A binder for this site on a MarR family transcriptional regulator from Alphaproteobacteria faced a mixed chemical problem. The surface, formed by helices, loops and a short stretch of strand, set acidic and basic side chains among small nonpolar patches and exposed backbone. Covering the nonpolar parts risked stripping water from charged groups without offering them a partner in return. All structures and binding outcomes described here were computational predictions, and none was measured.

The target sequence was: MTEPKPQTIATWIALANANRVVLEGIEDALKAAGLPRLDWYDALLEIEKAGAAGIRPFDLKERLLLPQYGMSRLLDRMAKAGLVDRQGVENDGRGQIVSLTPEGRSVRRAMWPVYAERLTRSVEGSISQEEASDLARLLNKLAHPES

The starting design, a 75-residue minibinder, was: RYEFLEALAEKLRRSKGSPAERARLAREELVRNGVSPEEADDVRAVFSFLRRNVGANSPAARVVRGAFIEYAESQ

Structure prediction before any mutation:
């Protein structure tokens, strides 16, 4: 039977708490600005990167930073909010292509300054640039074990 | 001419209603002030109206747009 060392437990708790607190801060800032949540930002950015040709929902899901369990519902909400276009190929019945509307591009661009300011305050206001570099290196070892 | 948008934004800031109630309030004020009911029901038309008349990034536009986004998020 293997018991985690105290520093292993402390690392896990610190990671979980830091992630929760930083995300909550960003979400609070976005809500205060009348802007959508981070999962919308993630999707809007990846749709923007796909360009005018658009992207299929399956491919979009594979590119997201944040896990997404209801891609169709997310896209439907974004379409109802006027931020994306869903173009079905009903003659083929093969599915749909998602692309960004001008309003979606405007919203995504408005979100970044709010997101960036809070992210900067959360990280750079708490740890030095050298500490942040070391932390990112260590977290990447956890995220990509044996790779 | 578009002073009603500032008043609407203030109403929305103070509203304790649900996302649906706040979006309905915004739609009704737009219609009362000359936006056709058809256009007021079309979120893209509303955002275009805001952009043309007070700018996409004005404080009033952000609050009014936010009400429609919040409603869509609640669905």
């Amino acid at each position: 039977m293997t018991e985690p060392k105290p520093q292993t437990i402390a690392t896990w708790i610190a990671l979980a708490n830091a992630n929760r607190v930083v995300l909550e801060g960003i979400e609070d800032a976005l809500k205060a600005a009348g802007l959508p949540r981070l999962d919308w930002y993630d999707a809007l950015l990846e749709i923007e990167k796909a360009g005018a040709a658009g992207i299929r929902p399956f491919d979009l899901k594979e590119r997201l930073l944040l896990p997404q369990y209801g891609m169709s519902r997310l896209l439907d909400r974004m379409a109802k909010a006027g931020l994306v276009d869903r173009q079905g190929v009903e003659n083929d019945g093969r599915g749909q292509i998602v692309s960004l509307t001008p309003e979606g591009r405007s919203v995504r661009r408005a979100m970044w300054p709010v997101y960036a300011e809070r992210l900067t305050r959360s990280v750079e206001g708490s740890i030095s640039q050298e500490e942040a570099s070391d932390l990112a290196r260590l977290l990447n070892k956890l995220a990509h074990p044996e790779s | 001419r578009y002073e009603f948008l500032e008043a609407l934004a203030e109403k929305l800031r103070r509203s304790k209603g649900s996302p649906a109630e706040r979006a309905r309030l915004a739609r009704e004020e737009l219609v009362r002030n000359g936006v056709s009911p058809e256009e007021a029901d079309d979120v893209r038309a509303v955002f275009s109206f805001l952009r043309r008349n007070v700018g996409a990034n004005s404080p009033a536009a952000r609050v009014v747009r936010g009400a429609f986004i919040e409603y869509a998020e609640s669905q």

The binder met the target mainly through its fourth and fifth helices. On helix 4, V43 lay against target A81, while R44 rested on target G82 and T101 and formed a salt bridge with D85. Binder F47 and R51 both met target E103, by packing and by a salt bridge respectively. On helix 5, I69 covered target P36, A72 touched target A81, and E73 lay against target W40 while hydrogen bonding to the backbone of R37. The backbone of the binder's terminal Q75 bonded to target R73. Each trial made replacements in the binder and was compared with the running best, initially this design.

Trial 1, R51Y/A72N/E73Y, scored below the starting design. It removed the charge that paired with target E103, put a polar amide beside target A81 and exchanged the carboxylate at the R37 backbone for an aromatic ring. The variant had no reliable placement on the target, and the loss could not be assigned to any one replacement.

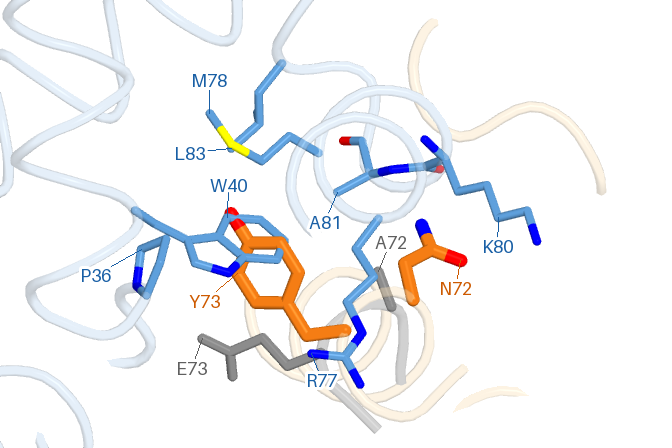
E73Y and A72N, overlaid on the earlier pose near target P36, W40 and A81, with old side chains gray, new ones orange and target residues blue. Here and below, any dashes link polar atoms that lie close in one sampled model; a bond that most other predictions lack is treated as absent in the text.

In trial 2, V43P was predicted to stabilize the complex greatly, and it became the running best. Proline lay against target A81 just as valine had, so that contact did not explain the gain. Position 43 began helix 4, however, and proline is well suited to the start of a helix, where its ring restricts the backbone without interrupting helical hydrogen bonds. It may have steadied the segment carrying binder R44.

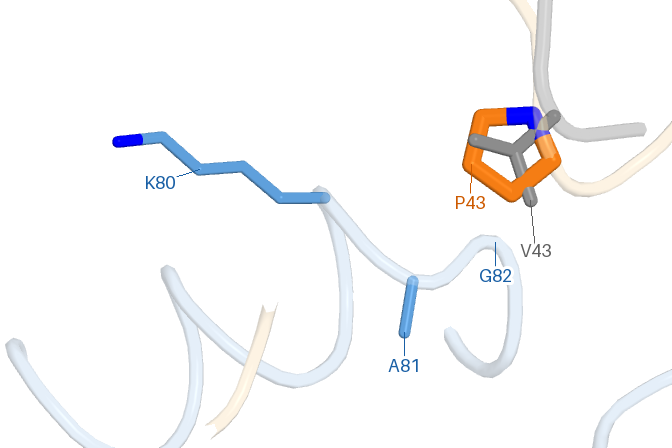
V43P beside target K80, A81 and G82.

Trial 3 introduced E73I and scored far below the running best. Glutamate had both touched target W40 and hydrogen bonded to the R37 backbone. Isoleucine offered a nonpolar surface but no hydrogen bond acceptor, and the binding mode became uncertain. This lone replacement suggested that the pocket called for more than hydrophobic packing.

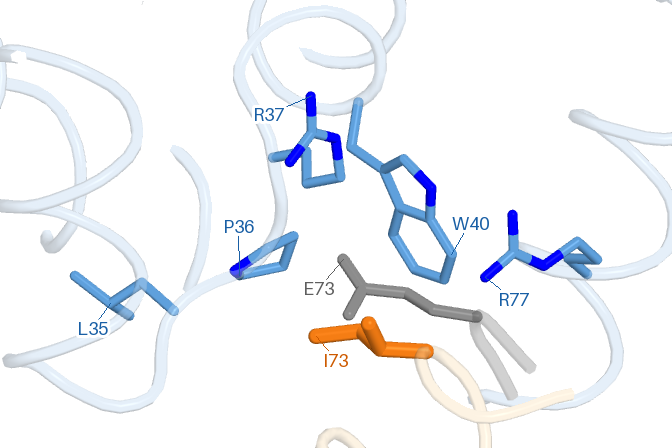
E73I among target P36, R37 and W40.

R44N/A72K/E73P, in trial 4, was predicted to destabilize the complex severely. In the running best, binder R44 bridged to both target D85 and E103, which a short, neutral asparagine could not do. Lysine added bulk and charge at target A81, and proline removed the acceptor for the R37 backbone. No dependable pose emerged to separate these effects.

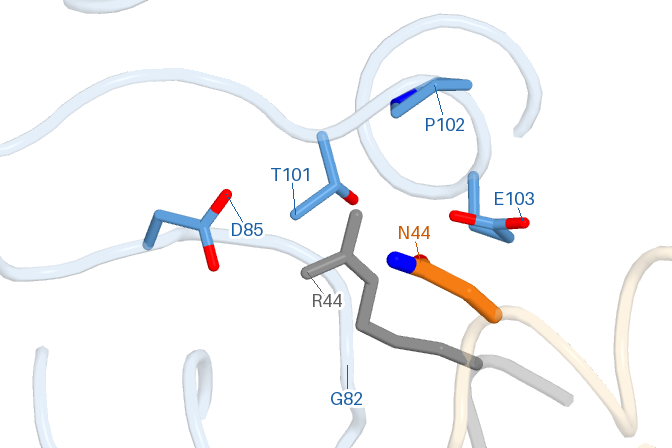
R44N, overlaid on the earlier pose near target D85, T101 and E103.

Trial 5, R13E/F47L, scored about level with the running best and was not retained. Leucine kept phenylalanine's contact with target E103 but lost that with L83. Elsewhere, binder S48 came to rest on target E103 and binder R65 on target L35, perhaps in compensation. Position 13, in helix 1, had no lasting target contact with either charge.

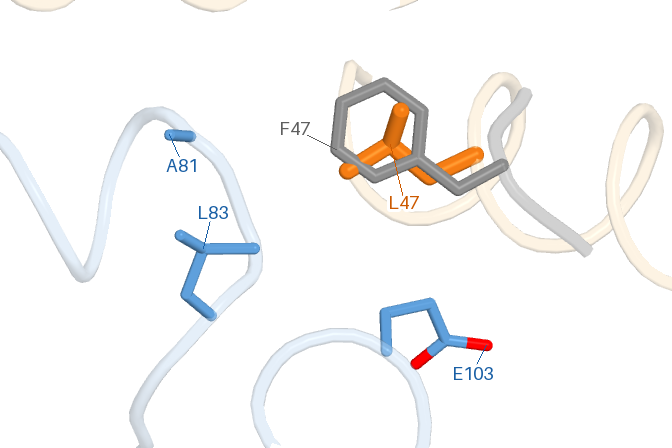
F47L near target A81, L83 and E103.

The combination A7R/A23K/F47L scored above the running best in trial 6 and was carried forward. Leucine again gave up target L83, and the same new contacts appeared at binder S48 and R65. Positions 7 and 23, in helices 1 and 2, stayed clear of the target. Since the interface changes matched those of trial 5, the different outcome presumably arose from the remote replacements, possibly through the binder's fold or overall charge.

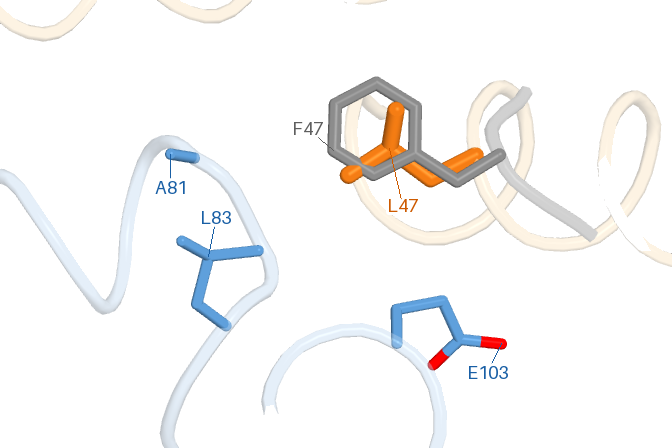
F47L, in the A7R/A23K/F47L variant, beside target L83 and E103.

Trial 7 tested R62T/A72I/E73V, which fell far below the new running best. Binder R62 had only grazed target A33 and G34, whereas E73 had lain across target P36, R37 and W40 while holding its hydrogen bond. Valine could not make that bond, and isoleucine may have crowded target A81. Both remained inferences, because the complex was not modelled with confidence.

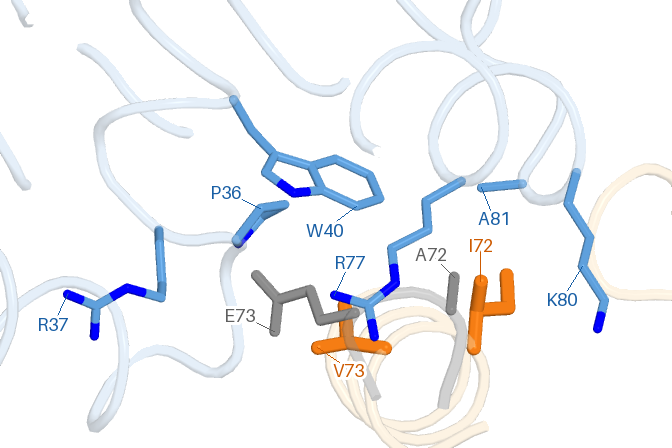
E73V and A72I near target R37, W40 and A81.

A large destabilization was predicted for R44N/G66M/E70K in trial 8. Asparagine again removed the charge facing target D85 and E103. On helix 5, methionine added a side chain where glycine had just brushed target G34, and lysine brought like charge toward target K31. Any of these could have contributed to the lack of a well-defined pose.

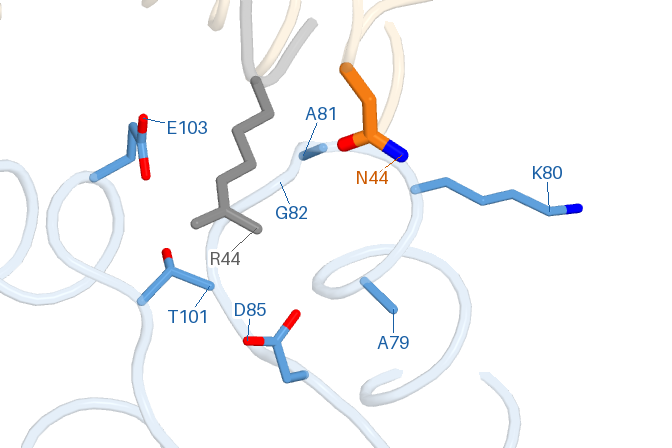
R44N near target G82, D85, T101 and E103.

Trial 9, S48A/I69V, scored far below the running best. Serine had hydrogen bonded to target E103 and packed against it, but alanine, lacking the hydroxyl, made only glancing contact. Valine still met target P36, though with a smaller side chain, and binder R44 lost touch with target G82. These small deletions may have loosened both helices, but their shares were not separable.

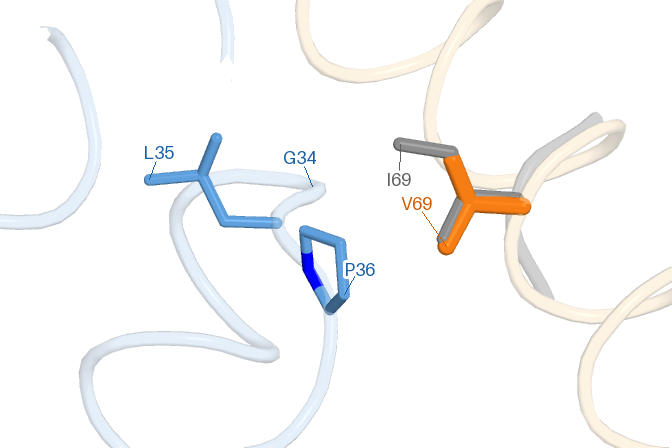
I69V beside target G34, L35 and P36.

In trial 10, R44Y alone was predicted to destabilize the complex strongly. Tyrosine packed along target T101, P102 and E103, but the G82 contact and the salt bridges to D85 and E103 were gone. Aromatic packing apparently made a poor substitute for a positive charge between the target's carboxylates.

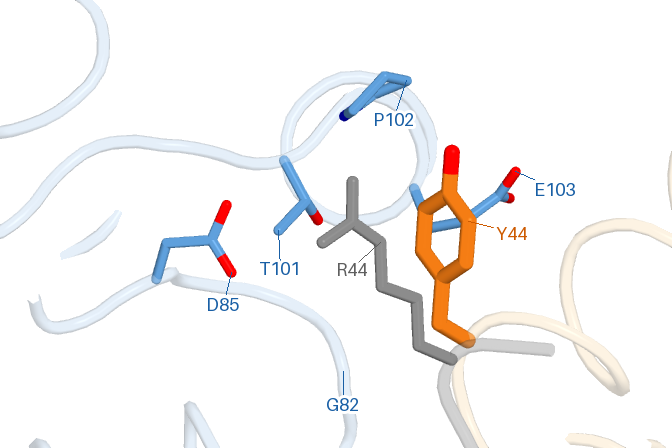
R44Y among target D85, T101, P102 and E103.

R65E/I69M/E73Q scored far below the running best in trial 11. Binder R65 had donated hydrogen bonds to the backbone of target A33 and G34 while lying against L35, and glutamate could not serve as such a donor. Methionine offered target P36 a more flexible partner, and glutamine neutralized position 73. With no trustworthy pose, their individual effects remained unknown.

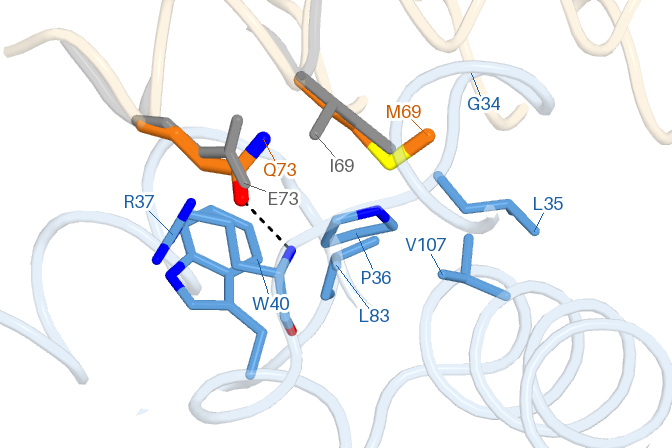
E73Q and I69M near target L35, P36, R37 and W40.

For L47Q/S48P, in trial 12, the prediction was a much less stable complex. Both original residues had rested on target E103. Glutamine made position 47 polar, while proline removed the serine hydroxyl and, sitting well inside helix 4, probably disturbed its backbone hydrogen bonds. The variant could not be placed with any assurance.

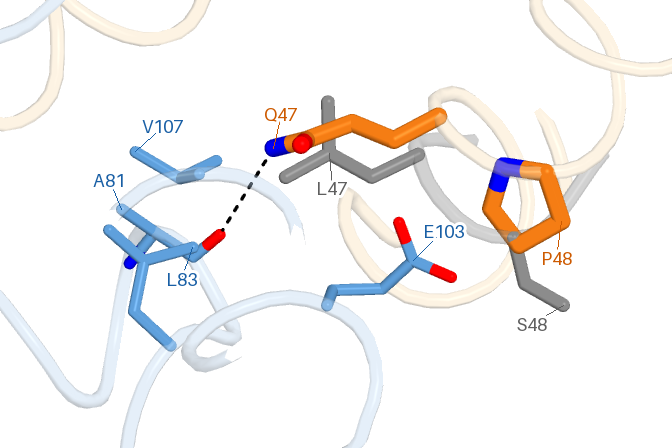
L47Q and S48P near target L83, E103 and V107.

Trial 13, E6D/F68Y, scored above the running best and replaced it. Neither position, in helices 1 and 5 respectively, had a persistent target contact before or afterward. The shorter acid or the added hydroxyl may have acted within the binder, but the interface contacts offered no explanation.

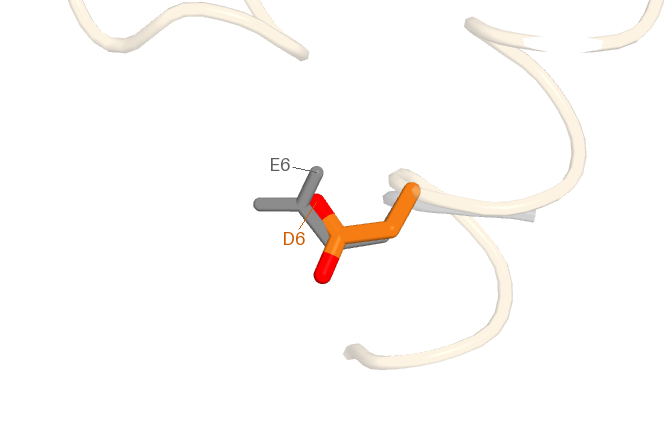
E6D, with no target residue close enough to be drawn.

In trial 14, R62E/R65L/A72G was predicted to destabilize the complex markedly, and its pose was unresolved. Leucine might have packed on target L35, but it could not reproduce arginine's hydrogen bonds to the A33 and G34 backbone. Glutamate reversed the charge beside those same residues, and glycine removed the methyl group touching target A81 while probably weakening the helix.

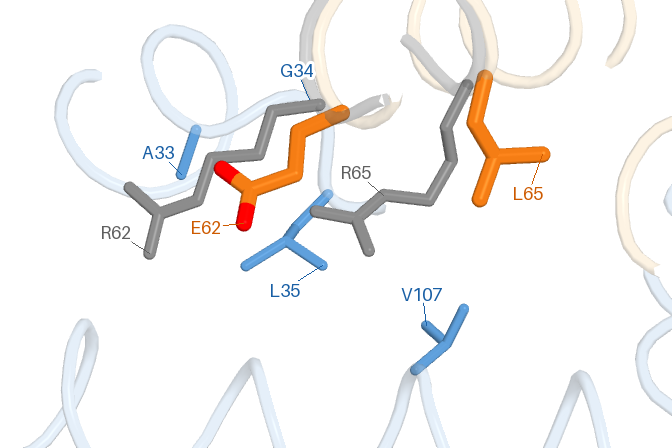
R65L and R62E, overlaid on the earlier pose near target A33, G34 and L35.

R1S/D42N/V63P was predicted to stabilize the complex in trial 15 and was adopted. None of these positions held a steady contact with the target in either design. N42 directly preceded helix 4, where asparagine can cap a helix, and P63 lay early in helix 5. Better-defined helix ends were therefore a possible, untested reason for the gain.

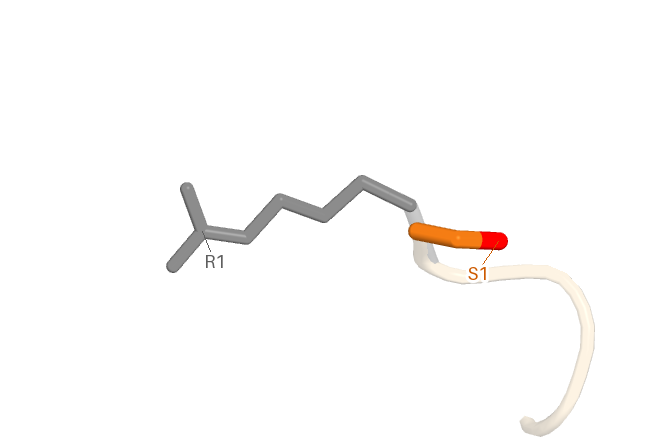
R1S, with no target residue within drawing range.

Trial 16, R44H/I69F/A72V, scored far below this running best. Histidine, shorter than arginine and mostly uncharged, was unlikely to maintain the bridges to target D85 and E103. The other replacements enlarged the side chains facing target P36 and A81. The modelled arrangement was too doubtful to show which mattered most.

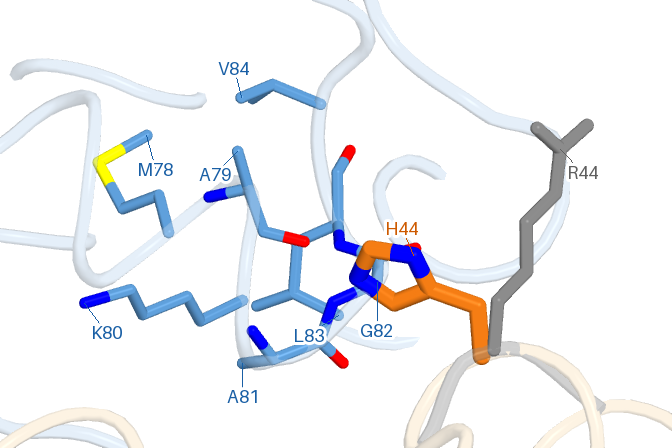
R44H, overlaid on the earlier pose near target A81, G82 and L83.

A56G, in trial 17, left predicted stability essentially unchanged and was not kept. This loop alanine had only skimmed target S106, and glycine made no regular contact, suggesting that the methyl group contributed little.

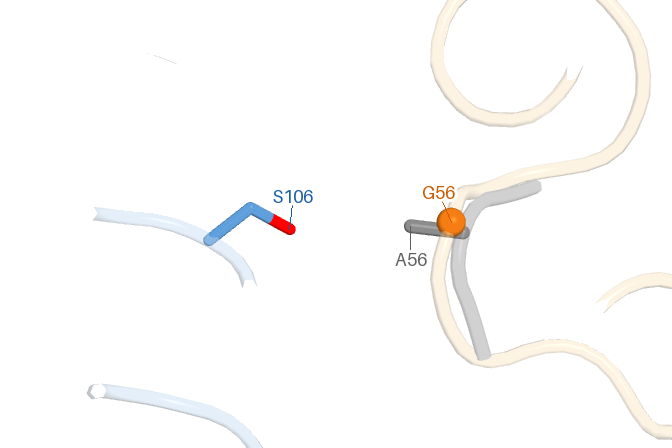
A56G beside target S106.

In trial 18, R44K/A72V/E73P scored far below the running best. Lysine preserved the packing on target G82 and T101 and the bridge to D85, but not the bridge to E103. Valine kept target A81 and also reached R77. Proline, however, merely brushed target R77, losing glutamate's packing on P36, R37 and W40, its bond to the R37 backbone and the bond from the binder's backbone to R77. With so much lost at position 73, the cost of lysine itself was unclear.

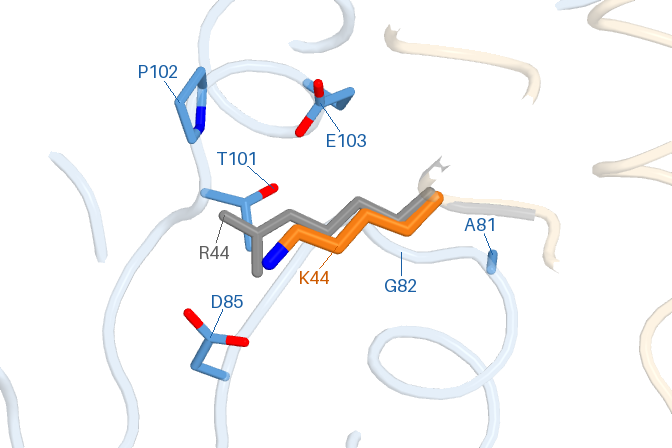
R44K near target G82, D85, T101 and E103.

Trial 19, P43W/R44Q/E73Q, was predicted to destabilize the complex substantially. Tryptophan lay on target K80 and A81 as proline had, but without its backbone restraint. Q44 touched target T101 and hydrogen bonded to E103, yet formed no salt bridge. Q73 retained target P36, W40 and the bond to the R37 backbone, but lost its packing on R37, and the backbone bond to target R77 now came from binder Q75. Neutral amides thus kept some polar contacts, although the missing charges or the missing proline may have outweighed them.

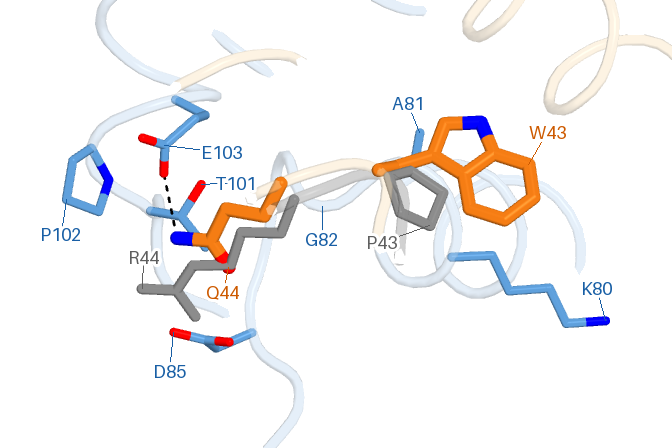
R44Q and P43W near target K80, A81, D85 and E103.

The best design overall was that of trial 15, which carried R1S/E6D/A7R/A23K/D42N/V43P/F47L/V63P/F68Y. It scored far above the start, and its interface was predicted with confidence.

Its sequence was: SYEFLDRLAEKLRRSKGSPAERKRLAREELVRNGVSPEEADNPRAVLSFLRRNVGANSPAARPVRGAYIEYAESQ

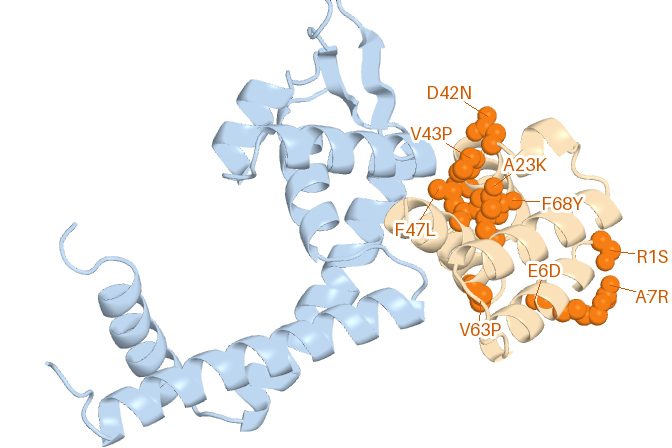
The final complex, with the target pale blue, the binder pale orange and side chains that differ from the start shown as orange spheres.

Taken together, the predictions favored a binder with charged anchors on both interface helices. Position 44 called for arginine, long enough to pair with target D85 and E103, and position 73 for glutamate, which combined packing on target P36, R37 and W40 with a hydrogen bond to the R37 backbone. Each had a single replacement that scored far lower. Proline at position 43, beside target K80 and A81, gave the only gain traceable to one replacement, while position 47 accepted either leucine or phenylalanine against target E103.

Support for the other positions came only from combined replacements. These favored keeping binder R51 and S48 near target E103, R62 and the hydrogen bond donor R65 at the target's A33 to L35 segment, I69 on target P36 and a small A72 against target A81. The changes to avoid were neutral or nonpolar substitutes for the anchors and, more tentatively, added bulk along the contact face of helix 5 or proline inside helix 4. Further predicted gains came from positions away from the target, with the anchors left intact.